Biochemist: How does a nanobody grip a surface that mixes charged helices with strands carrying hydrophobic side chains and exposed backbone? That is the problem at this site on GrpE, a nucleotide exchange factor from Spirosoma.

The target sequence is: MRPLVDIANQVHALEKKAEKDKQAGSGYNRPLQRIRQALLELGVSYHSPDGERYSETRTDVEASVAGESTDNLTITQVIKPIVTINGQIVQAGIVIVESV

The starting nanobody is: EVQLVESGGGLVQPGGSLTLSCAASGFTVDDYYMAWYRQAPGKKRELVAGINDDGKTNYMDSVKGRFTISRDNAKNSVYLQMNSLRAEDTAVYYCATILDDDDYYTEYYQPIILWGQGTLVTVSS

Co-folded model of the target and the binder:
């Protein structure tokens, strides 16, 4: 269902913004955790694969390479998370990969 | 009425500088991944620089240290500051973003890439 994917995307975006805002980070953590748990109870999970290795065999993300090297690619930015509903991926993550 | 409009392209000598601007309407640039791509004649469009909704940036290797992407939320605009320009930087430069997909017909969510019309940068003596 598209509305559940939209909610997952917005929660992920809020989590990223909350981590950058040191002044408000702790004030947002509990509400965001409760929303994430409620989504899980509805069968909706999302995963932000920042820092993970990337290879062509990986089908859960769509990657754009931000450099010219294709060796040892690592996900360095997550534009959209991987969203799973009832065990099935319904949104591939959209990521930037770089040789690091 | 969602639009991206690029400006600031032109003719510049090698070693020179230009600032490209991308004015957005219909959405807030602070909420989305914003990027500059370029396409030289006969070549594939390539990612030059991007800035995510959390402020994290990426650059292609050949422009690191020379180009800087930034955004100005008050003007709802994204900029590409290009310094130390080289002949190989000659291209049409496009502003782009990734918007949410409206397609309710499929199980798989597919985001939409919005492109501007492009602005030409020529680096020549």
């Amino acid at each position: 269902m598209r509305p559940l994917v939209d909610i997952a995307n917005q929660v992920h975006a809020l989590e990223k913004k909350a981590e950058k805002d040191k002044q408000a980070g702790s004030g947002y953590n509990r509400p965001l955790q409760r929303i994430r748990q409620a989504l899980l109870e509805l069968g909706v999970s999302y995963h932000s694969p920042d820092g993970e290795r990337y290879s062509e065999t990986r089908t859960d993300v769509e990657a754009s390479v931000a450099g010219e090297s294709t060796d040892n690619l690592t996900i360095t930015q997550v534009i959209k998370p991987i969203v799973t509903i009832n065990g099935q991926i319904v949104q591939a993550g959209i990521v930037i990969v770089e040789s690091v | 009425e969602v639009q991206l409009v690029e400006s600031g392209g032109g003719l510049v000598q090698p070693g020179g500088s230009l600032t490209l601007s991308c004015a957005a309407s219909g959405f807030t640039v602070d909420d989305y991944y914003m990027a500059w791509y370029r396409q030289a004649p006969g070549k594939k469009r390539e990612l030059v620089a991007g800035i995510n909704d959390d402020g994290k940036t990426n650059y292609m290797d050949s422009v690191k240290g020379r180009f800087t992407i930034s955004r100005d939320n008050a003007k709802n605009s994204v900029y590409l500051q290009m310094n130390s320009l080289r002949a190989e930087d000659t291209a049409v430069y496009y502003c782009a973003t990734i918007l949410d997909d409206d397609d309710y017909y499929t199980e798989y969510y597919q985001p939409i890439i919005l492109w501007g019309q492009g602005t030409l940068v020529t680096v020549s003596s």

Structural biologist: Every structure and change in binding here is a prediction rather than a measurement. Numbering runs sequentially along each chain, without an antibody scheme. The binder's CDR2 spans a helix and a strand, around target K16 and Q77, while CDR3 reaches target R2, K80 and V90. Each design is compared with the baseline, the best design so far.

Biochemist: What does D101L do in CDR3?

Structural biologist: It is expected to hurt. The aspartate only grazes target R2, and with leucine the complex cannot be modelled reliably, so the contacts leave the loss unexplained.

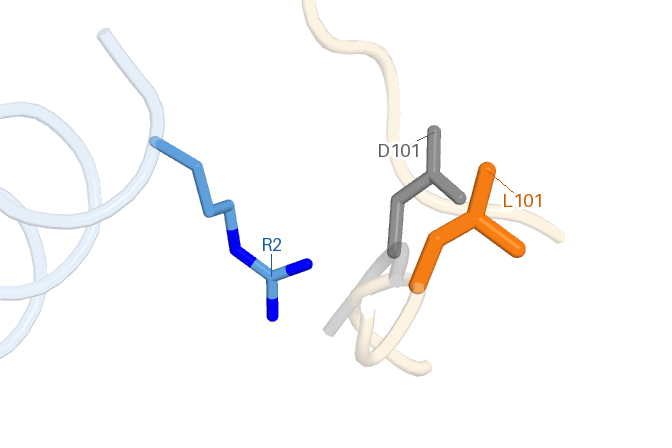
D101L near target R2, with the old side chain gray, the new one orange and target residues blue. Throughout, dashed lines are the polar contacts of just the one model drawn; a bond that most other predictions lack is treated as absent in the text.

Biochemist: And D53R, in CDR2?

Structural biologist: Predicted binding is greatly reduced. D53 forms a salt bridge with target K16, while the arginine variant has no dependable placement. Repulsion from this lysine-rich helix is a plausible cause.

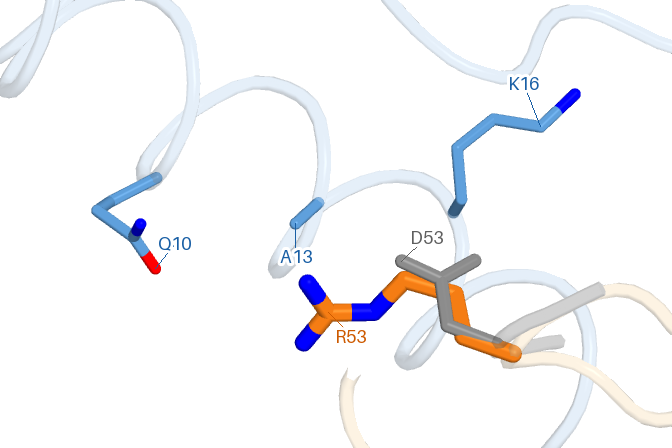
D53R with target Q10, A13 and K16.

Biochemist: What about D101Y?

Structural biologist: Predicted binding is essentially unchanged, so the starting design remains the baseline. Tyrosine, like aspartate, just brushes target R2. The charge at 101 seems dispensable, which makes its removal a poor explanation for the leucine result.

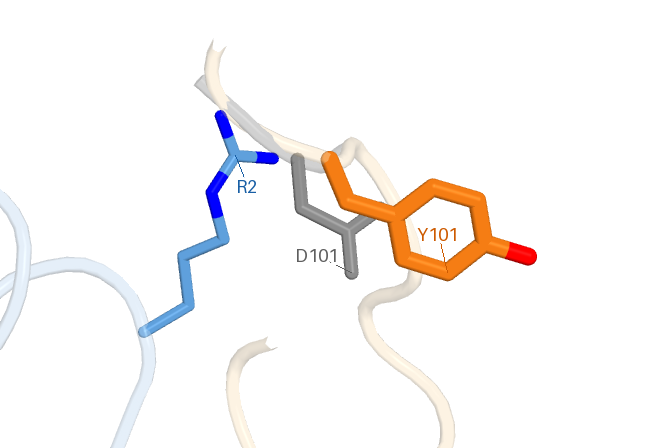
D101Y with target R2.

Biochemist: How does D53I fare?

Structural biologist: It is expected to be a stronger binder and becomes the baseline. Isoleucine gives up the salt bridge and rests against target A13, K16 and K17. Lysine has a long hydrocarbon stem, so a charged helix can still offer a nonpolar surface. Meanwhile, binder D54 takes over the bridge to K16, and N52 gains a hydrogen bond to target Q77. Binder K56 trades its packing against Q77 for a backbone hydrogen bond. The benefit may come from adding packing while a neighbor preserves the charge pair.

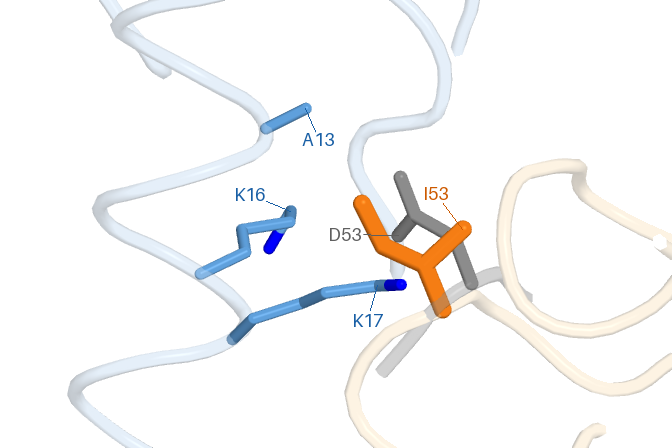
D53I with target A13, K16 and K17.

Biochemist: What happens with K56N+Y104I, across CDR2 and CDR3?

Structural biologist: The pair is computed to be unfavorable. K56 has a salt bridge to target D50 and that backbone bond to Q77, whereas asparagine scarcely reaches Q77. Y104 lies against target R2, which isoleucine only skims. Binder N52 also loses its bond to Q77, and I53 its contact with target K17. Either edit could be responsible.

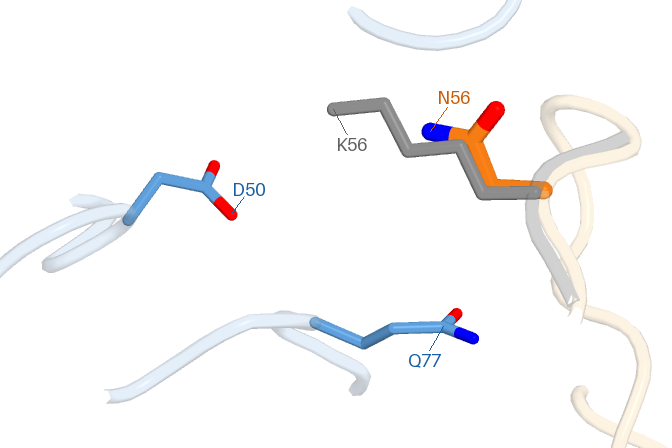
K56N with target D50 and Q77.

Biochemist: And Y59I in CDR2?

Structural biologist: That design is expected to be a much weaker binder. Y59 has only marginal contact with target A66, and the variant gives no trustworthy complex. The contacts don't explain so large an effect, though the ring might support the nanobody's own structure.

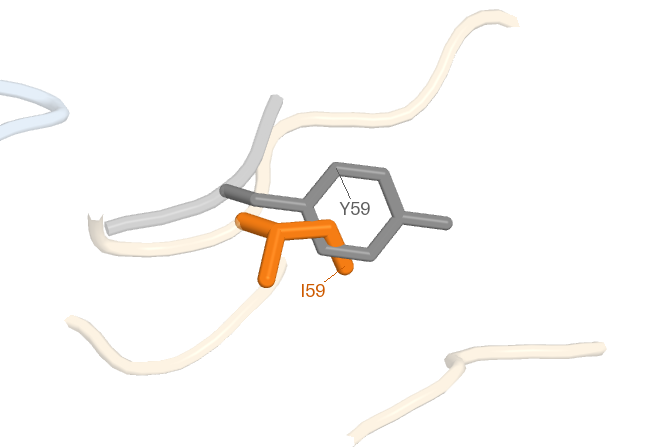
Y59I, with no target residue close enough to be drawn.

Biochemist: What does I112E do in CDR3?

Structural biologist: It leaves predicted binding about the same and is not kept. Neither side chain makes lasting contact with the target, so the new charge apparently has no partner.

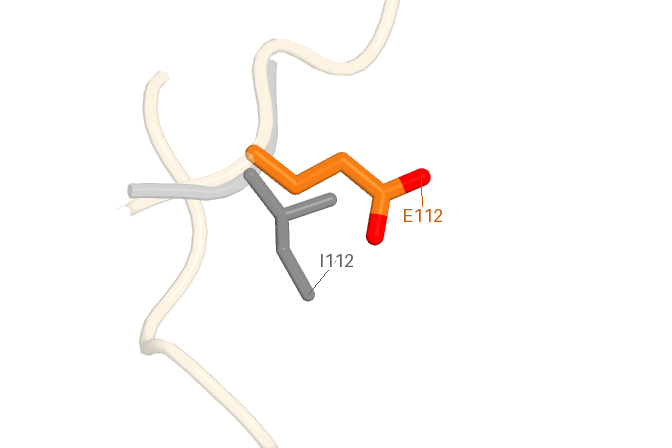
I112E, with no target residue close enough to be drawn.

Biochemist: How about N52K+I98M, in CDR2 and CDR3?

Structural biologist: Together they are expected to hurt badly. N52 hydrogen-bonds to target Q77 and the backbone of V78, while I98 sits against target I79 and I94. The variant cannot be placed with confidence. Lysine may be too long for the amide's niche, but the methionine's share is unknown.

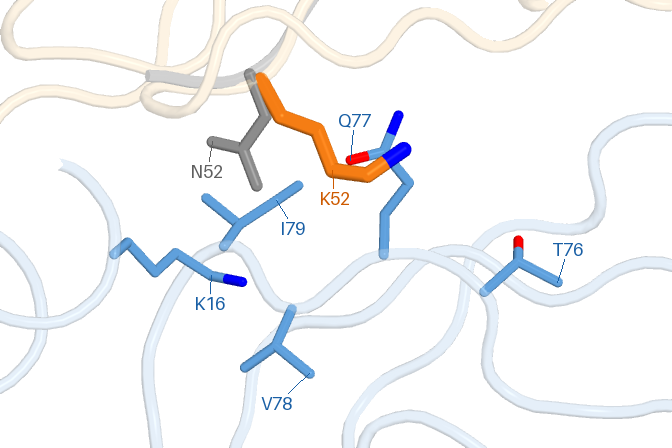
N52K, laid onto the earlier design's pose, with target K16, T76, Q77, V78 and I79.

Biochemist: And N52L+K56V, both in CDR2?

Structural biologist: Predicted binding is sharply reduced. No reliable arrangement emerges, but these nonpolar side chains cannot reproduce N52's hydrogen bonds or K56's salt bridge to target D50. Losing either or both could account for the result.

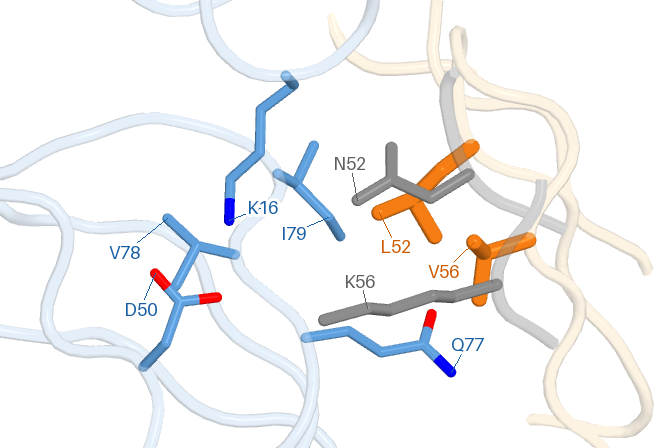
N52L+K56V with target K16, D50, Q77, V78 and I79.

Biochemist: What comes of Y104D+Y105D in CDR3?

Structural biologist: Predicted binding is improved, and both edits join D53I in the baseline. Where Y104 leans on target R2, aspartate forms a salt bridge with it. Position 105 has no persistent target contact before or after, and binder I98 loses touch with target I94. Pairing a carboxylate with arginine is the likeliest benefit, although this design cannot separate the two edits.

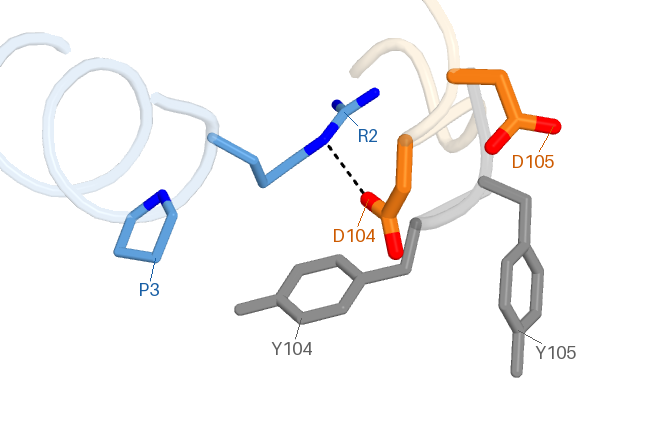
Y104D+Y105D with target R2 and P3.

Biochemist: What about N58V in CDR2?

Structural biologist: It is computed to be favorable and is carried forward. Asparagine hydrogen-bonds to target Q77 and touches I96; valine gives up that bond and nestles against target I96 and E98. A compact nonpolar group seems to suit this strand surface. Elsewhere, binder Q110 gains a hydrogen bond to target E62, and P111 gains contact with target K80. Against that, binder D61 loses its bond to the backbone of target E68, and D100 approaches the like-charged target D6.

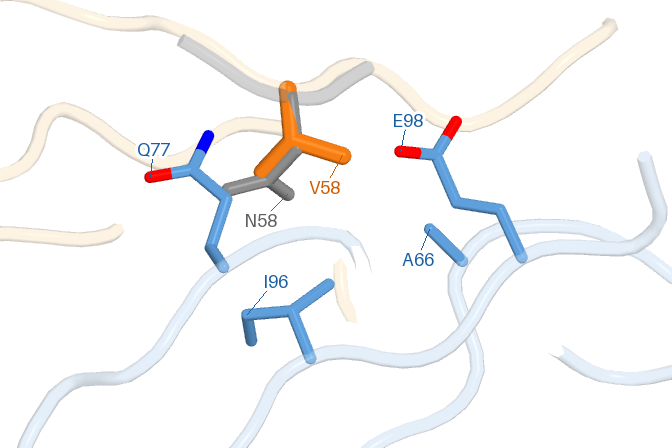
N58V with target A66, Q77, I96 and E98.

Biochemist: How does Y108L fare in CDR3?

Structural biologist: It is expected to be a weaker binder. Tyrosine covers target V90 and Q91 and hydrogen-bonds to the backbone of A92, while leucine keeps only V90. Binder Q110 also loses target E62, and P111 loses target K80 and Q91. Hydrophobicity alone apparently cannot replace tyrosine's reach and polar tip.

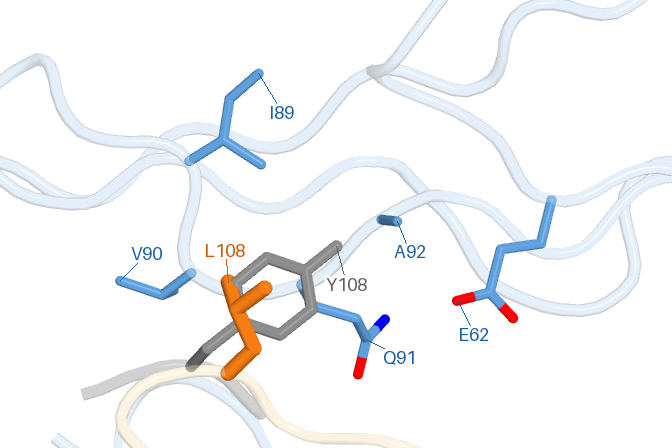
Y108L with target E62, I89, V90, Q91 and A92.

Biochemist: And P111I, further along that loop?

Structural biologist: It is expected to hurt. Proline fits against target K80, Q91 and I94, but isoleucine retains only I94. Binder D104 loses its bridge to target R2, and Y108 its contact with target V90, although D100 moves away from target D6. The bulkier, branched side chain may displace the loop.

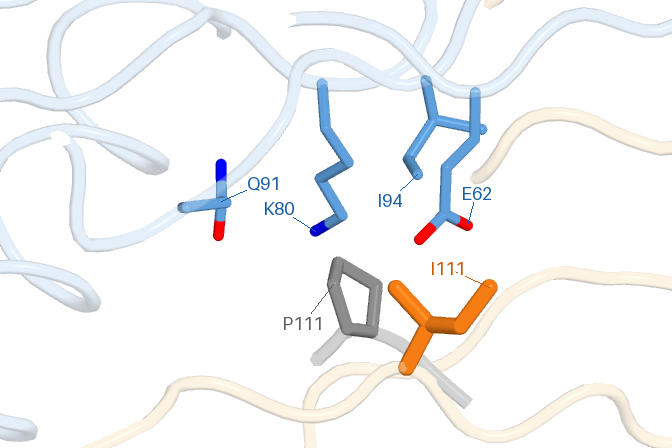
P111I with target E62, K80, Q91 and I94.

Biochemist: What does V58R do?

Structural biologist: It is computed to be strongly unfavorable. In place of valine's packing, arginine makes a salt bridge to target E98, hydrogen-bonds to T76 and its backbone, and lies along T76 and Q77. However, binder N52 and T57 lose their bonds to Q77, and D104 its bridge to target R2. The new contacts seem to come at the expense of more valuable ones.

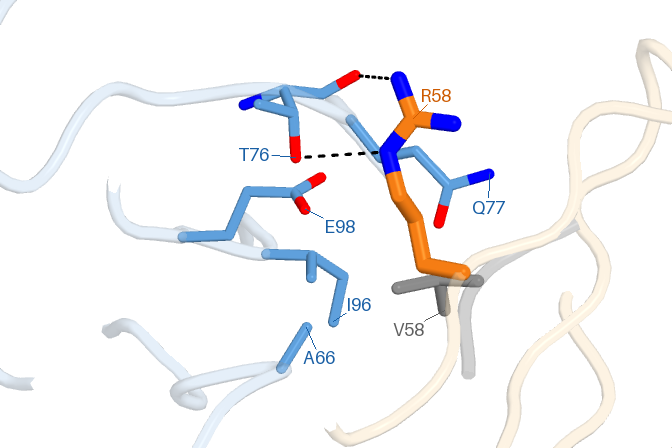
V58R with target A66, T76, Q77, I96 and E98.

Biochemist: What about N52T+D102Y, in CDR2 and CDR3?

Structural biologist: Predicted binding is greatly reduced. Threonine touches target Q77 without asparagine's hydrogen bonds. Position 102 goes from glancing contact with target R2 to a hydrogen bond with N9. Binder K56 now rests on Q77 and D100 leaves target D6, but T57 loses its backbone bond to Q77 and V58 its contact with target E98. I suspect the disturbed CDR2 network, though neither edit is isolated.

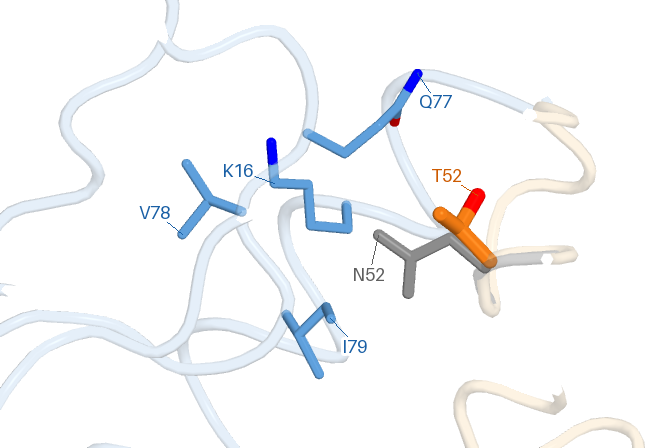
N52T with target K16, Q77, V78 and I79.

Biochemist: And D104I?

Structural biologist: That edit is computed to be unfavorable. Isoleucine still contacts target R2 but cannot form the salt bridge, and binder N52 loses its bond to target Q77. With D105 held constant, this supports a contribution from the acid at 104 itself.

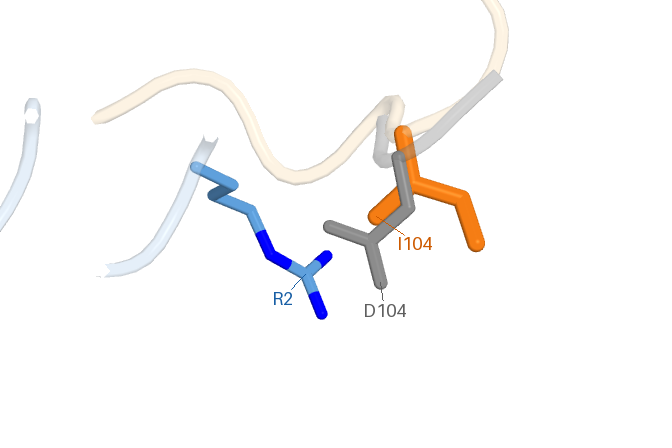
D104I with target R2.

Biochemist: How does N52S fare?

Structural biologist: It is expected to be a weaker binder. Serine hardly reaches target Q77, and the hydrogen bonds to Q77 and V78 disappear. Binder D103 gains a backbone bond to target R2, while P111 loses target K80. Being polar seems insufficient at 52; the amide's length and geometry probably matter.

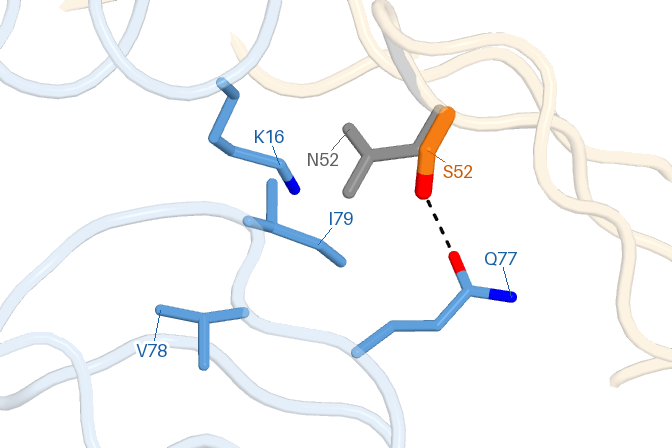
N52S with target K16, Q77, V78 and I79.

Biochemist: What does P111G do?

Structural biologist: Predicted binding is about unchanged, and the baseline keeps proline. Glycine makes only faint contact with target K80 and I94, and binder D100 no longer sits near target D6. Taken with P111I, this suggests that avoiding bulk matters more here than keeping proline's packing.

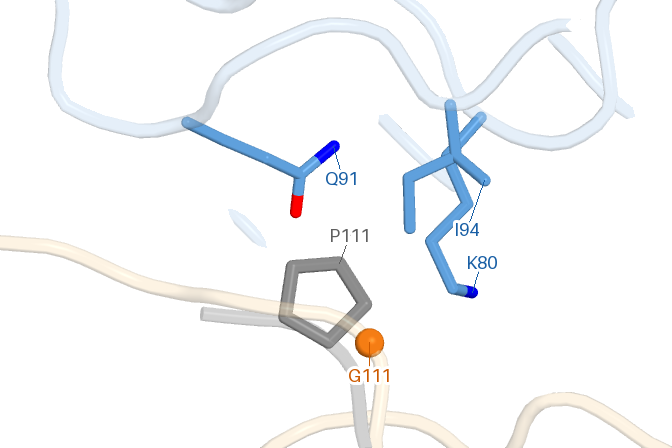
P111G with target K80, Q91 and I94.

Biochemist: Which design comes out best overall?

Structural biologist: The one carrying D53I+N58V+Y104D+Y105D. It is expected to be a much stronger binder than the start, and its interface is modelled with confidence.

Its sequence is: EVQLVESGGGLVQPGGSLTLSCAASGFTVDDYYMAWYRQAPGKKRELVAGINIDGKTVYMDSVKGRFTISRDNAKNSVYLQMNSLRAEDTAVYYCATILDDDDDDTEYYQPIILWGQGTLVTVSS

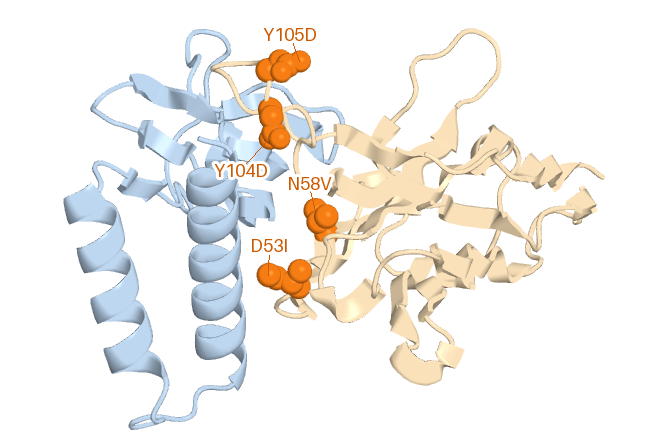
The whole final complex, with the target pale blue, the binder pale orange and the side chains that differ from the start as orange spheres.

Biochemist: So what does this target want from a binder?

Structural biologist: In CDR2, the predictions favor asparagine at 52, bonded to target Q77 and V78, with T57's backbone bond to Q77 intact. Around that polar core they favor branched nonpolar side chains: isoleucine at 53 against target A13, K16 and K17, and valine at 58 against target I96 and E98.

In CDR3, they favor aspartate at 104 facing target R2, accompanied by D105, whose own contribution is unknown. They also favor tyrosine at 108 by target V90 to A92, and proline or glycine at 111. The modelled interface further includes binder D30 and D31 pairing with target K17, Y33 on target I79 and I96, D100 pairing with target K80, and Y109 bonding backbone to backbone with target V90, though no edit tests these.

The predictions argue against arginine at 53 or 58, isoleucine at 104 or 111, leucine at 101, and aliphatic replacements for Y59 or Y108. They also disfavor replacing N52, or adding contacts at the cost of the hydrogen bonds around target Q77.